# Fitting an antibody to the helices of a repeat protein

How do you cover greasy side chains without stranding the polar groups beside them? That is the problem posed by this site on a tetratricopeptide repeat protein from Thermogemmatispora sp. Its helices display leucines and aromatic rings among charged and hydrogen-bonding residues, which need new partners if a binder displaces their water.

The target sequence: QIGIPQIICNILYEYGFVYLEQERFELAEKAFNEMLSFIPEGGQDLIALAQYGLARVAAAKGQLNQALSLARASAKVLELVGYRYAKEVRNWLRSICQD

The starting binder, an antibody Fv: VH: EVQLVESGGGLVQPKGSLKLSCAASGFTFSDDSMNWVRQAPGKGLEWVARIMSKLLGYVTYYADSVKDRFTISRDDSQSMLYLQMNNLKTEDTAMYYCVRGLFEYWGQGTSVTVSS VL: DIQMTQSPASLSASVGETVTITCRASGNAGFNLAWFQQKQGKSPQLLVYNVFLLADGVPSRFSGSGSGTQYSLKINSLQPEDFGSYYCQHNKASSVTFGGGTKLEIK

The predicted pose of the binder on its target:
């Protein structure tokens, strides 16, 4: 059952990717960072999703080393918990490493 | 260029009141949560209060040490952050910093001294 | 609220040395861990956020690490401009806490 902080996390996650798609990188980064401040105890999956969002922003800003660090941390957690997004994160990570 | 300029500090007696202001420029103010952080002379940093961005409904949070005595507020049309401080105590003596929501930009601070 | 305990409280080191400052949290601090530098008479400046991400303009000789309840800031090849006070921070929407600080003095 989702509480109010988790609902805020989901909204911020969605807004972060909307901002990213609009190439509004500063707003995207703020959304994912604010998401982190609302994650309840035990929310490792939410942390990993925020890390993925921040990785996407870092890559879009040309900060490849930070993007790789964030994406690897995200994928590790999501694969451990069997999360459906793990494949997406891994595929994206591979796409920025084939430079 | 991002700038945060605090004002309104000064000398005030215990149980008095003071209102701090922070003028913000160089960014879209309504997009950010904002904070006040204080530092007593020779001491470490202490977070005081936060007001969330427009997107997050301007929700406010306070440190226990100032709850019910201090009120954080903002005026997005003028890019201003405020801290109303009531029932002041000597332990409120500090430099007060205006801080952008992700703590990436800090003002120069305004000094508050609470003394008889 | 998660309390942050920094160690050491003060530290002396020579230019070129590597130093490590630690921060222990009273509960799982997660990813919301930052480090600040404050030079005497100046406002604090963000160095590291989200455990290991460097703020803009921060030299790569600074690095952050940690998880759970233990976090570290490492400064490689210490420079004269690195002297000052360092603070860790845990940031949660409803509460922000700082460590007690570490004063770094250059010999």
């Amino acid at each position: 059952q989702i509480g109010i902080p988790q609902i805020i996390c989901n909204i911020l996650y969605e807004y972060g990717f909307v901002y990213l798609e609009q190439e509004r990188f500063e707003l995207a980064e703020k959304a994912f960072n604010e998401m982190l401040s609302f994650i309840p105890e035990g929310g490792q999956d939410l942390i990993a999703l925020a890390q993925y969002g921040l990785a996407r922003v870092a890559a879009a800003k040309g900060q490849l080393n930070q993007a790789l660090s964030l994406a690897r941390a995200s994928a590790k957690v999501l694969e451990l918990v069997g999360y459906r997004y793990a494949k997406e994160v891994r595929n994206w990570l591979r796409s920025i490493c084939q430079d | 260029e991002v700038q945060l300029v605090e004002s309104g500090g000064g000398l005030v007696q215990p149980k008095g009141s003071l209102k701090l202001s922070c003028a913000a420029s160089g960014f879209t103010f309504s997009d950010d949560s904002m904070n006040w952080v204080r530092q007593a002379p020779g001491k470490g940093l202490e977070w005081v209060a936060r007001i969330m961005s427009k997107l997050l409904g301007y929700v406010t949070y306070y440190a226990d040490s100032v709850k019910d005595r201090f009120t954080i507020s903002r005026d997005d049309s003028q890019s201003m952050l405020y801290l109303q401080m009531n029932n002041l105590k000597t332990e409120d003596t500090a430099m007060y910093y205006c801080v952008r929501g992700l703590f990436e930009y800090w003002g120069q601070g305004t000094s508050v001294t609470v003394s008889s | 609220d998660i309390q942050m305990t920094q160690s050491p409280a003060s530290l002396s080191a020579s230019v070129g040395e590597t130093v490590t400052i630690t921060c222990r949290a009273s509960g799982n601090a997660g990813f919301n861990l930052a480090w600040f530098q404050q030079k005497q008479g100046k406002s604090p400046q963000l160095l590291v956020y989200n455990v290991f991400l460097l703020a803009d303009g921060v030299p790569s000789r600074f690095s952050g690490s940690g998880s759970g309840t233990q976090y570290s800031l490492k400064i490689n090849s210490l420079q004269p401009e690195d002297f000052g006070s360092y603070y860790c921070q845990h940031n949660k929407a409803s509460s922000v806490t700082f460590g007690g600080g570490t004063k770094l003095e250059i010999k």

All structures and binding outcomes here are computed predictions, and none has been measured. Binder residues are labelled heavy or light and numbered sequentially along each chain. Each trial makes one or two swaps in the running best, which begins as the starting binder.

## 1. Heavy Ser53Gly and light Ala93Asp

With these swaps, predicted association is strongly disfavored relative to the starting binder. Light Ala93 lies against target Ser37 and Phe38 and shares a backbone hydrogen bond with Ser37, while heavy Ser53 only grazes target Glu34. The variant cannot be placed reliably. Burying a charged aspartate may be costly, but the two effects cannot be separated.

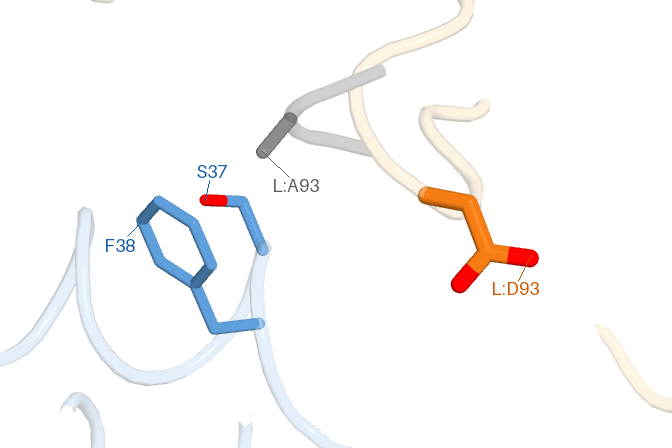
Light Ala93Asp, overlaid on the earlier design's pose near target Ser37 and Phe38, with the old side chain gray, the new one orange and target residues blue. Dashes in these pictures mark polar contacts in a single prediction; some don't hold up in repeat predictions, and the text doesn't count them.

## 2. Heavy Leu56Lys and light Phe31Gln

Once these swaps are in the sequence, predicted affinity is far lower. Heavy Leu56 rests on target Leu12 and Phe38, and light Phe31 on target Leu36, Gln51 and Leu70. No convincing complex emerges afterward, plausibly because polar groups now face two greasy patches.

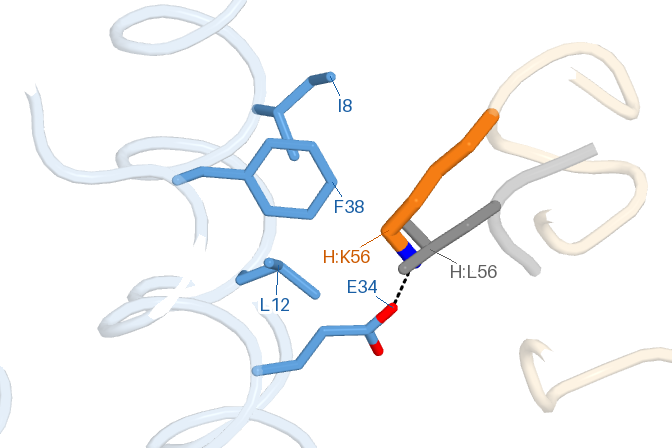
Heavy Leu56Lys beside target Ile8, Leu12, Glu34 and Phe38.

## 3. Heavy Leu102Gln and light Asn32Val

If we introduce this pair, we see tighter predicted binding. Heavy Leu102 presses against target Lys30 and Asn33, whereas glutamine just brushes them and Glu34. Light Val32 gives up asparagine's hydrogen bond to the backbone of target Leu36 but still leans on that residue. Glutamine may suit its polar neighbors better, though the contacts show no obvious gain. Both swaps carry forward.

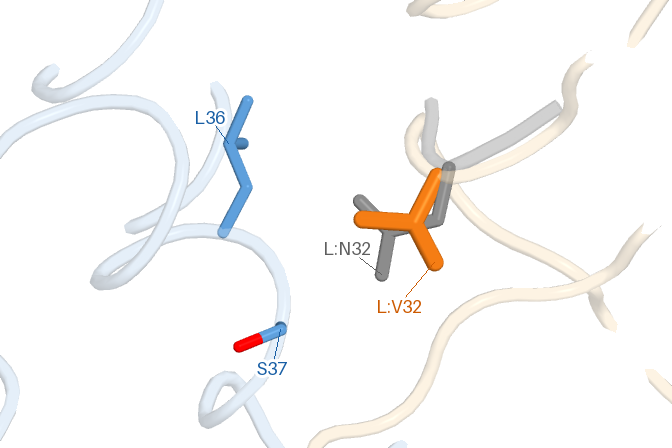
Light Asn32Val beside target Leu36 and Ser37.

## 4. Light Val32Thr

Checked in silico, light Val32Thr looks like an upgrade. Both side chains sit against target Leu36. Threonine keeps valine's branched shape while trading a methyl for a hydroxyl, which may be more comfortable near the target's polar backbone, although no new hydrogen bond appears. It joins the running best.

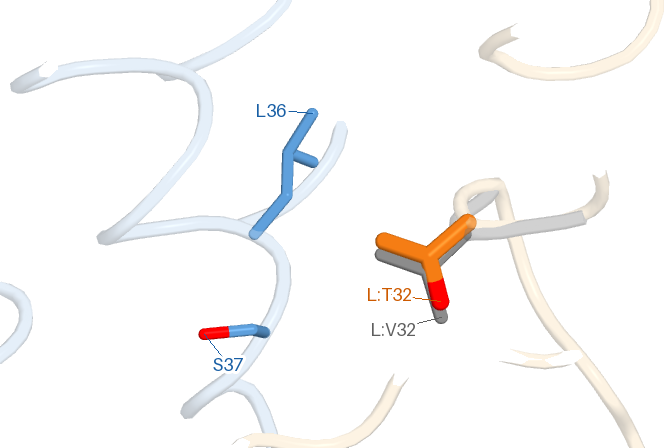
Light Val32Thr with target Leu36 and Ser37.

## 5. Light Phe31Tyr and light Lys92Glu

For the binder carrying these swaps, modelled association is heavily disfavored. In the running best, light Phe31 nestles among target Leu36, Ile47, Gln51 and Leu70, while light Lys92 hardly reaches target Ser37. The variant has no dependable placement. The added hydroxyl, the reversed charge or both could be responsible.

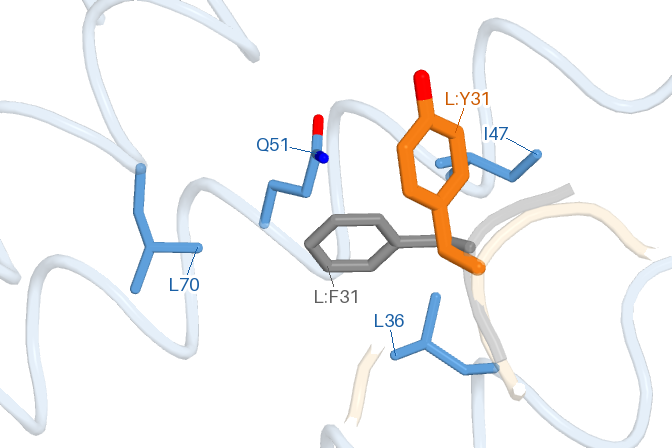
Light Phe31Tyr among target Leu36, Ile47, Gln51 and Leu70.

## 6. Heavy Ser33Tyr and light Thr32Val

With both in place, expected affinity falls sharply. Heavy Ser33 hydrogen-bonds to target Glu34, whereas tyrosine merely lies against it. Light Val32 still touches target Leu36 but undoes the swap from trial 4. That reversal probably contributes, and depriving a carboxylate of its partner may add to the cost.

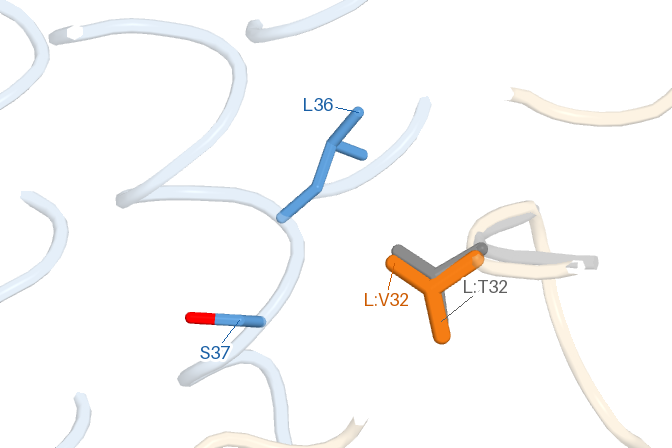
Light Thr32Val next to target Leu36 and Ser37.

## 7. Light Asn50Gln and light Ala93Trp

Introducing these two gives much looser predicted binding. Light Asn50 hydrogen-bonds to target Asn33, and light Ala93 fits against target Ser37 and Phe38. A longer amide could overshoot its partner and an indole could crowd the helix, but without a trustworthy structure for the variant, both ideas remain guesses.

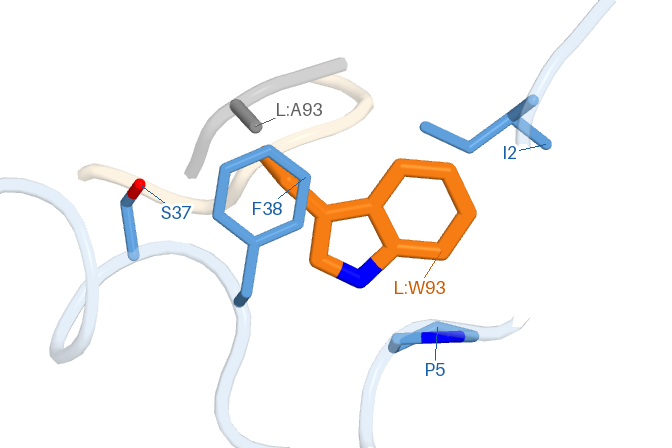
Light Ala93Trp with target Ile2, Pro5, Ser37 and Phe38.

## 8. Light Asn28Tyr

By computation, light Asn28Tyr looks like a downgrade. Asparagine touches Glu41, in a target loop, and the two share a hydrogen bond involving the backbone. Tyrosine keeps the contact but loses the bond, suggesting that extra ring surface does not repay it.

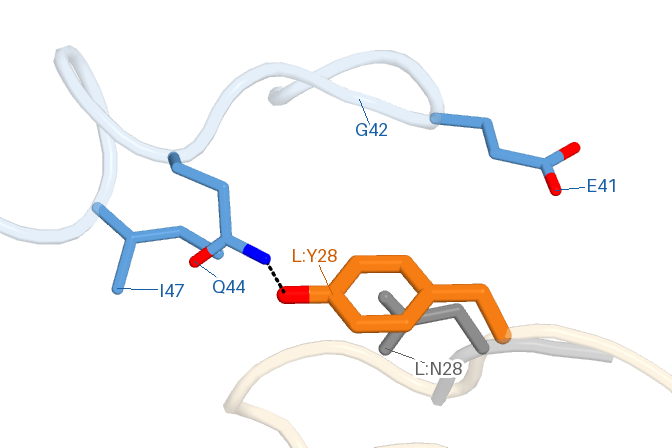
Light Asn28Tyr near target Glu41, Gly42, Gln44 and Ile47.

## 9. Light Leu53Ile and light Ala93Gly

Predicted association for this pair is far less favorable than for the running best. Light Leu53 lies on target Gln66 and Leu70, and isoleucine moves its branch point. Glycine removes the methyl that light Ala93 offers target Ser37 and Phe38, and makes the backbone more flexible. Either could spoil the fit, and the variant's placement is uncertain.

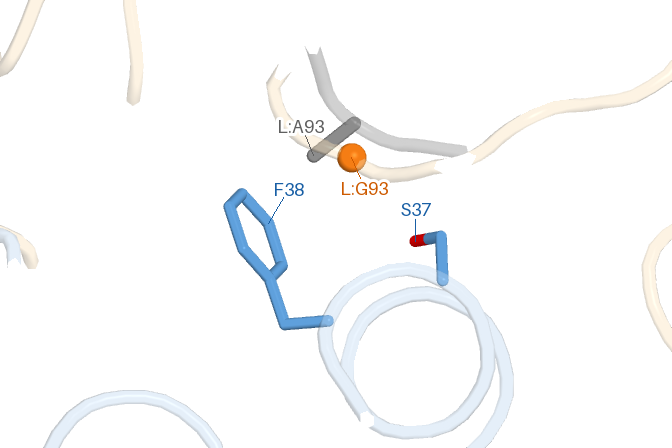
Light Ala93Gly beside target Ser37 and Phe38.

## 10. Light Phe31His

Once light Phe31His is in the sequence, computed affinity is much lower. Histidine keeps contact with target Leu36 and Ile47, and even hydrogen-bonds to the Leu36 backbone, but loses target Gln51 and Leu70. The new bond apparently cannot replace the coverage of a larger, nonpolar ring.

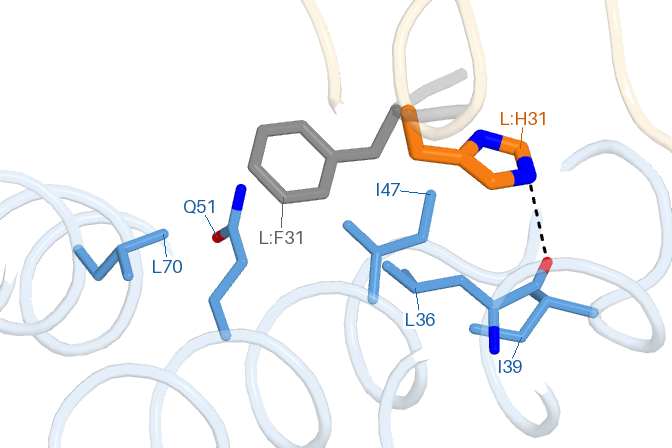
Light Phe31His among target Leu36, Ile39, Ile47, Gln51 and Leu70.

## 11. Heavy Leu56Phe

If we make heavy Leu56Phe alone, modelled binding loosens greatly. Leucine fits against target Leu12 and Phe38, while the phenylalanine variant finds no convincing position. Both side chains are hydrophobic, so shape probably matters here too.

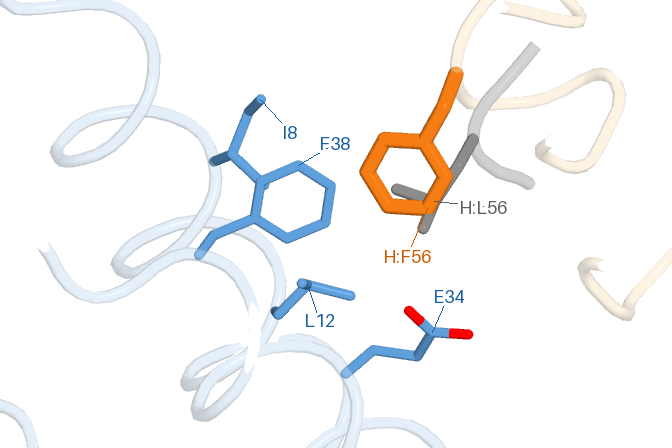
Heavy Leu56Phe with target Ile8, Leu12, Glu34 and Phe38.

## 12. Heavy Leu55Tyr and light Leu53Tyr

In silico, these swaps look like a major downgrade. Heavy Leu55 meets target Tyr15, and light Leu53 meets target Gln66 and Leu70. Longer, rigid tyrosines may be hard to accommodate, but the modelled complex is too uncertain to say where the trouble lies.

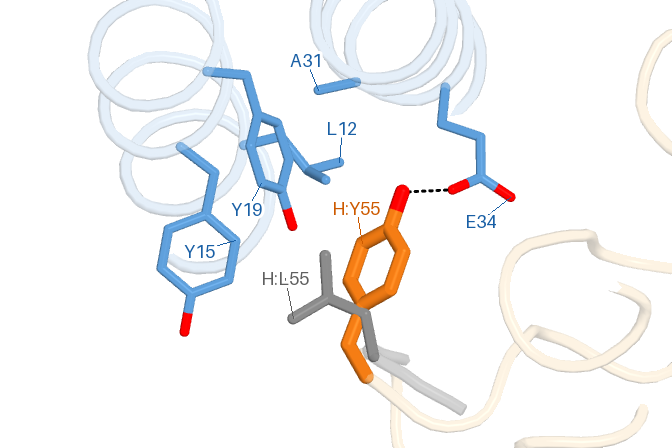
Heavy Leu55Tyr near target Leu12, Tyr15, Tyr19, Ala31 and Glu34.

## 13. Light Phe31Tyr

For the binder carrying only this swap, predicted association is strongly disfavored. Tyrosine retains target Ile47 but loses Leu36, Gln51 and Leu70. Elsewhere, heavy Leu56 picks up target Ile8, and light Ala93 loses its packing against target Ser37. One hydroxyl seems to shift the interface, and it could be enough to account for trial 5.

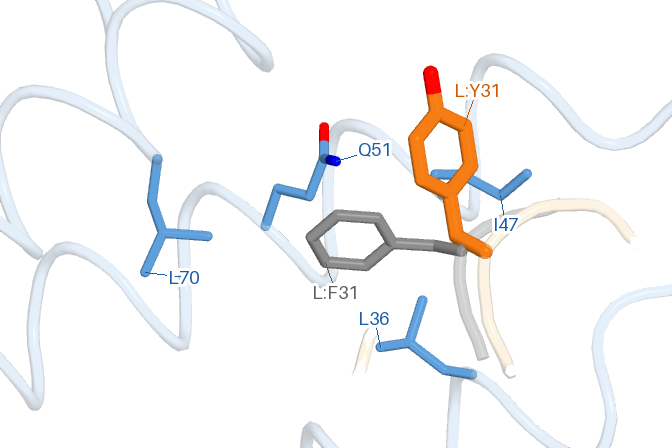
Light Phe31Tyr beside target Leu36, Ile47, Gln51 and Leu70.

## 14. Light Gly30Arg

With light Gly30Arg in place, expected affinity is far lower. Glycine only skims target Ile47. Arginine rests on it, hydrogen-bonds to the backbone of target Ile39 and forms a salt bridge with target Glu41, while light Tyr49 gains packing against target Glu29. These gains do not explain the result; perhaps the loop needs glycine's backbone freedom.

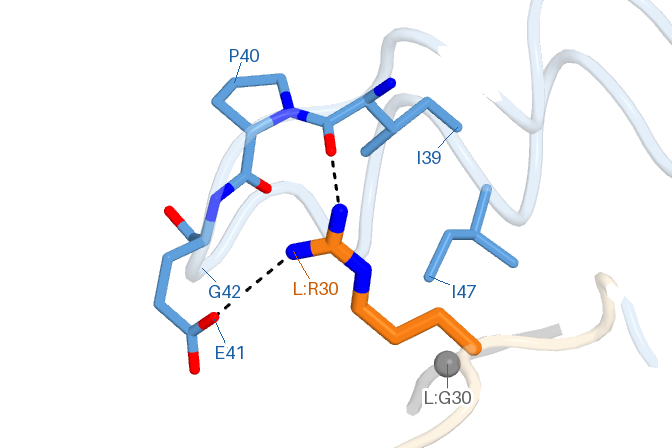
Light Gly30Arg with target Ile39, Pro40, Glu41, Gly42 and Ile47.

## 15. Heavy Ser33Tyr and light Phe52Pro

Introduce these together and predicted binding becomes much looser. They remove the serine that hydrogen-bonds to target Glu34 and the ring that covers target Ser69 and Leu70. Proline may also distort its loop. No reliable complex results, and neither swap can be singled out.

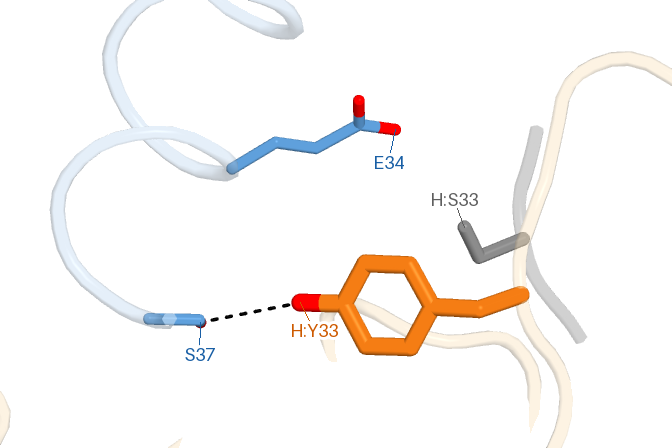
Heavy Ser33Tyr beside target Glu34 and Ser37.

## 16. Heavy Gly57Ser and light Phe52Trp

Checked computationally, this pair looks like an upgrade. Light Phe52 lies on target Ser69 and Leu70, whereas tryptophan hydrogen-bonds to Ser69 and reaches Ala73. Heavy position 57 makes no lasting target contact either way. The indole, with its broad face and NH donor, is the more visible explanation, but serine could help indirectly. Both swaps enter the running best.

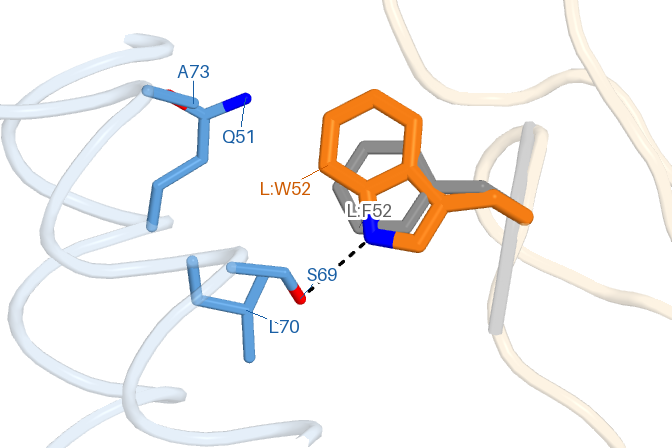
Light Phe52Trp near target Gln51, Ser69, Leu70 and Ala73.

## 17. Light Ala93Gln

With light Ala93Gln, modelled association is disfavored relative to the running best. Glutamine preserves both the backbone hydrogen bond to target Ser37 and the packing against Ser37 and Phe38, so the contacts leave the loss unexplained. Confining a long, polar side chain may cost more than it returns.

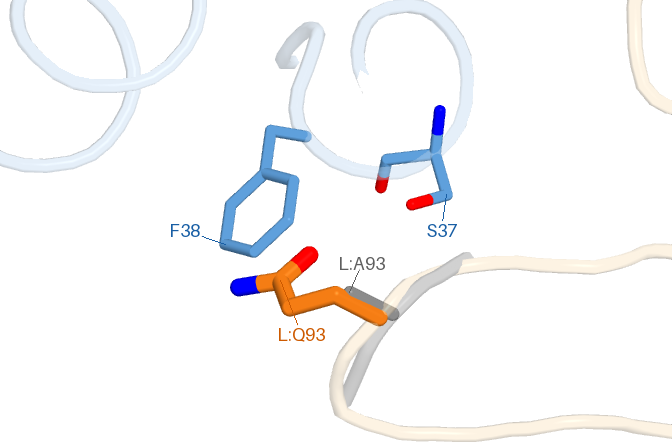
Light Ala93Gln next to target Ser37 and Phe38.

## 18. Heavy Ser33Ile and heavy Leu56Phe

Once these swaps are in, predicted affinity is lower. Heavy Ile33 touches target Glu34 without serine's hydrogen bond. Heavy Phe56 keeps target Leu12 and Phe38 but trades Ile8 for Glu34. Heavy Asp31 and Asp32 also lose their packing against target Leu27 and Lys30, respectively. The setback is milder than in trial 11, though both the background and the companion swap differ.

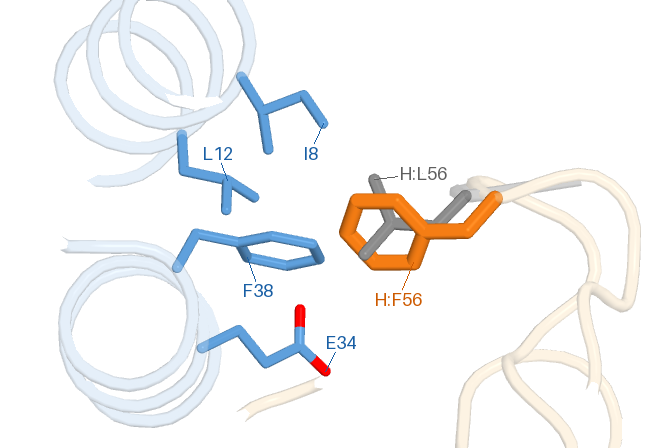
Heavy Leu56Phe among target Ile8, Leu12, Glu34 and Phe38.

## What this target wants

The overall best design comes from trial 16: VH: EVQLVESGGGLVQPKGSLKLSCAASGFTFSDDSMNWVRQAPGKGLEWVARIMSKLLSYVTYYADSVKDRFTISRDDSQSMLYLQMNNLKTEDTAMYYCVRGQFEYWGQGTSVTVSS VL: DIQMTQSPASLSASVGETVTITCRASGNAGFTLAWFQQKQGKSPQLLVYNVWLLADGVPSRFSGSGSGTQYSLKINSLQPEDFGSYYCQHNKASSVTFGGGTKLEIK

It carries heavy Gly57Ser and Leu102Gln with light Asn32Thr and Phe52Trp. Its interface is modelled with confidence, and its predicted binding is far better than that of the starting binder.

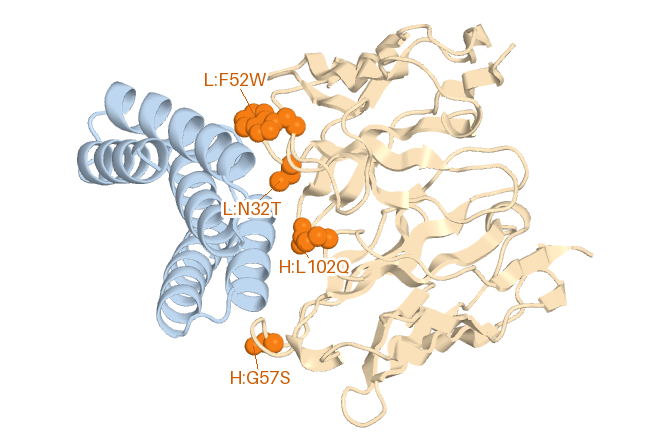
The final complex, with the target pale blue, the binder pale orange and side chains that differ from the start as orange spheres.

On the greasy patches, the predictions favor closely fitted nonpolar side chains. The clearest case is phenylalanine at light 31, against target Leu36, Ile47, Gln51 and Leu70. Leucine suits heavy 56, over target Ile8, Leu12 and Phe38, and alanine suits light 93, beside target Ser37. Leucines also remain at heavy 55 and light 53, though these are tested only in paired swaps.

Around those patches, the favored design gives polar groups partners. Heavy Asp32 meets target Lys30, heavy Ser33 meets target Glu34, light Asn50 meets target Asn33, and light Asn28 meets target Glu41. Threonine is preferred to valine at light 32. Tryptophan at light 52 and glutamine at heavy 102 each belong to a favorable pair.

The predictions argue against adding polarity at light 31, enlarging light Ala93 or heavy Leu56, putting arginine at light 30, or trading the small hydroxyl side chain at heavy 33 for bulk. At this site they favor a matching shape and polarity over simply adding contacts.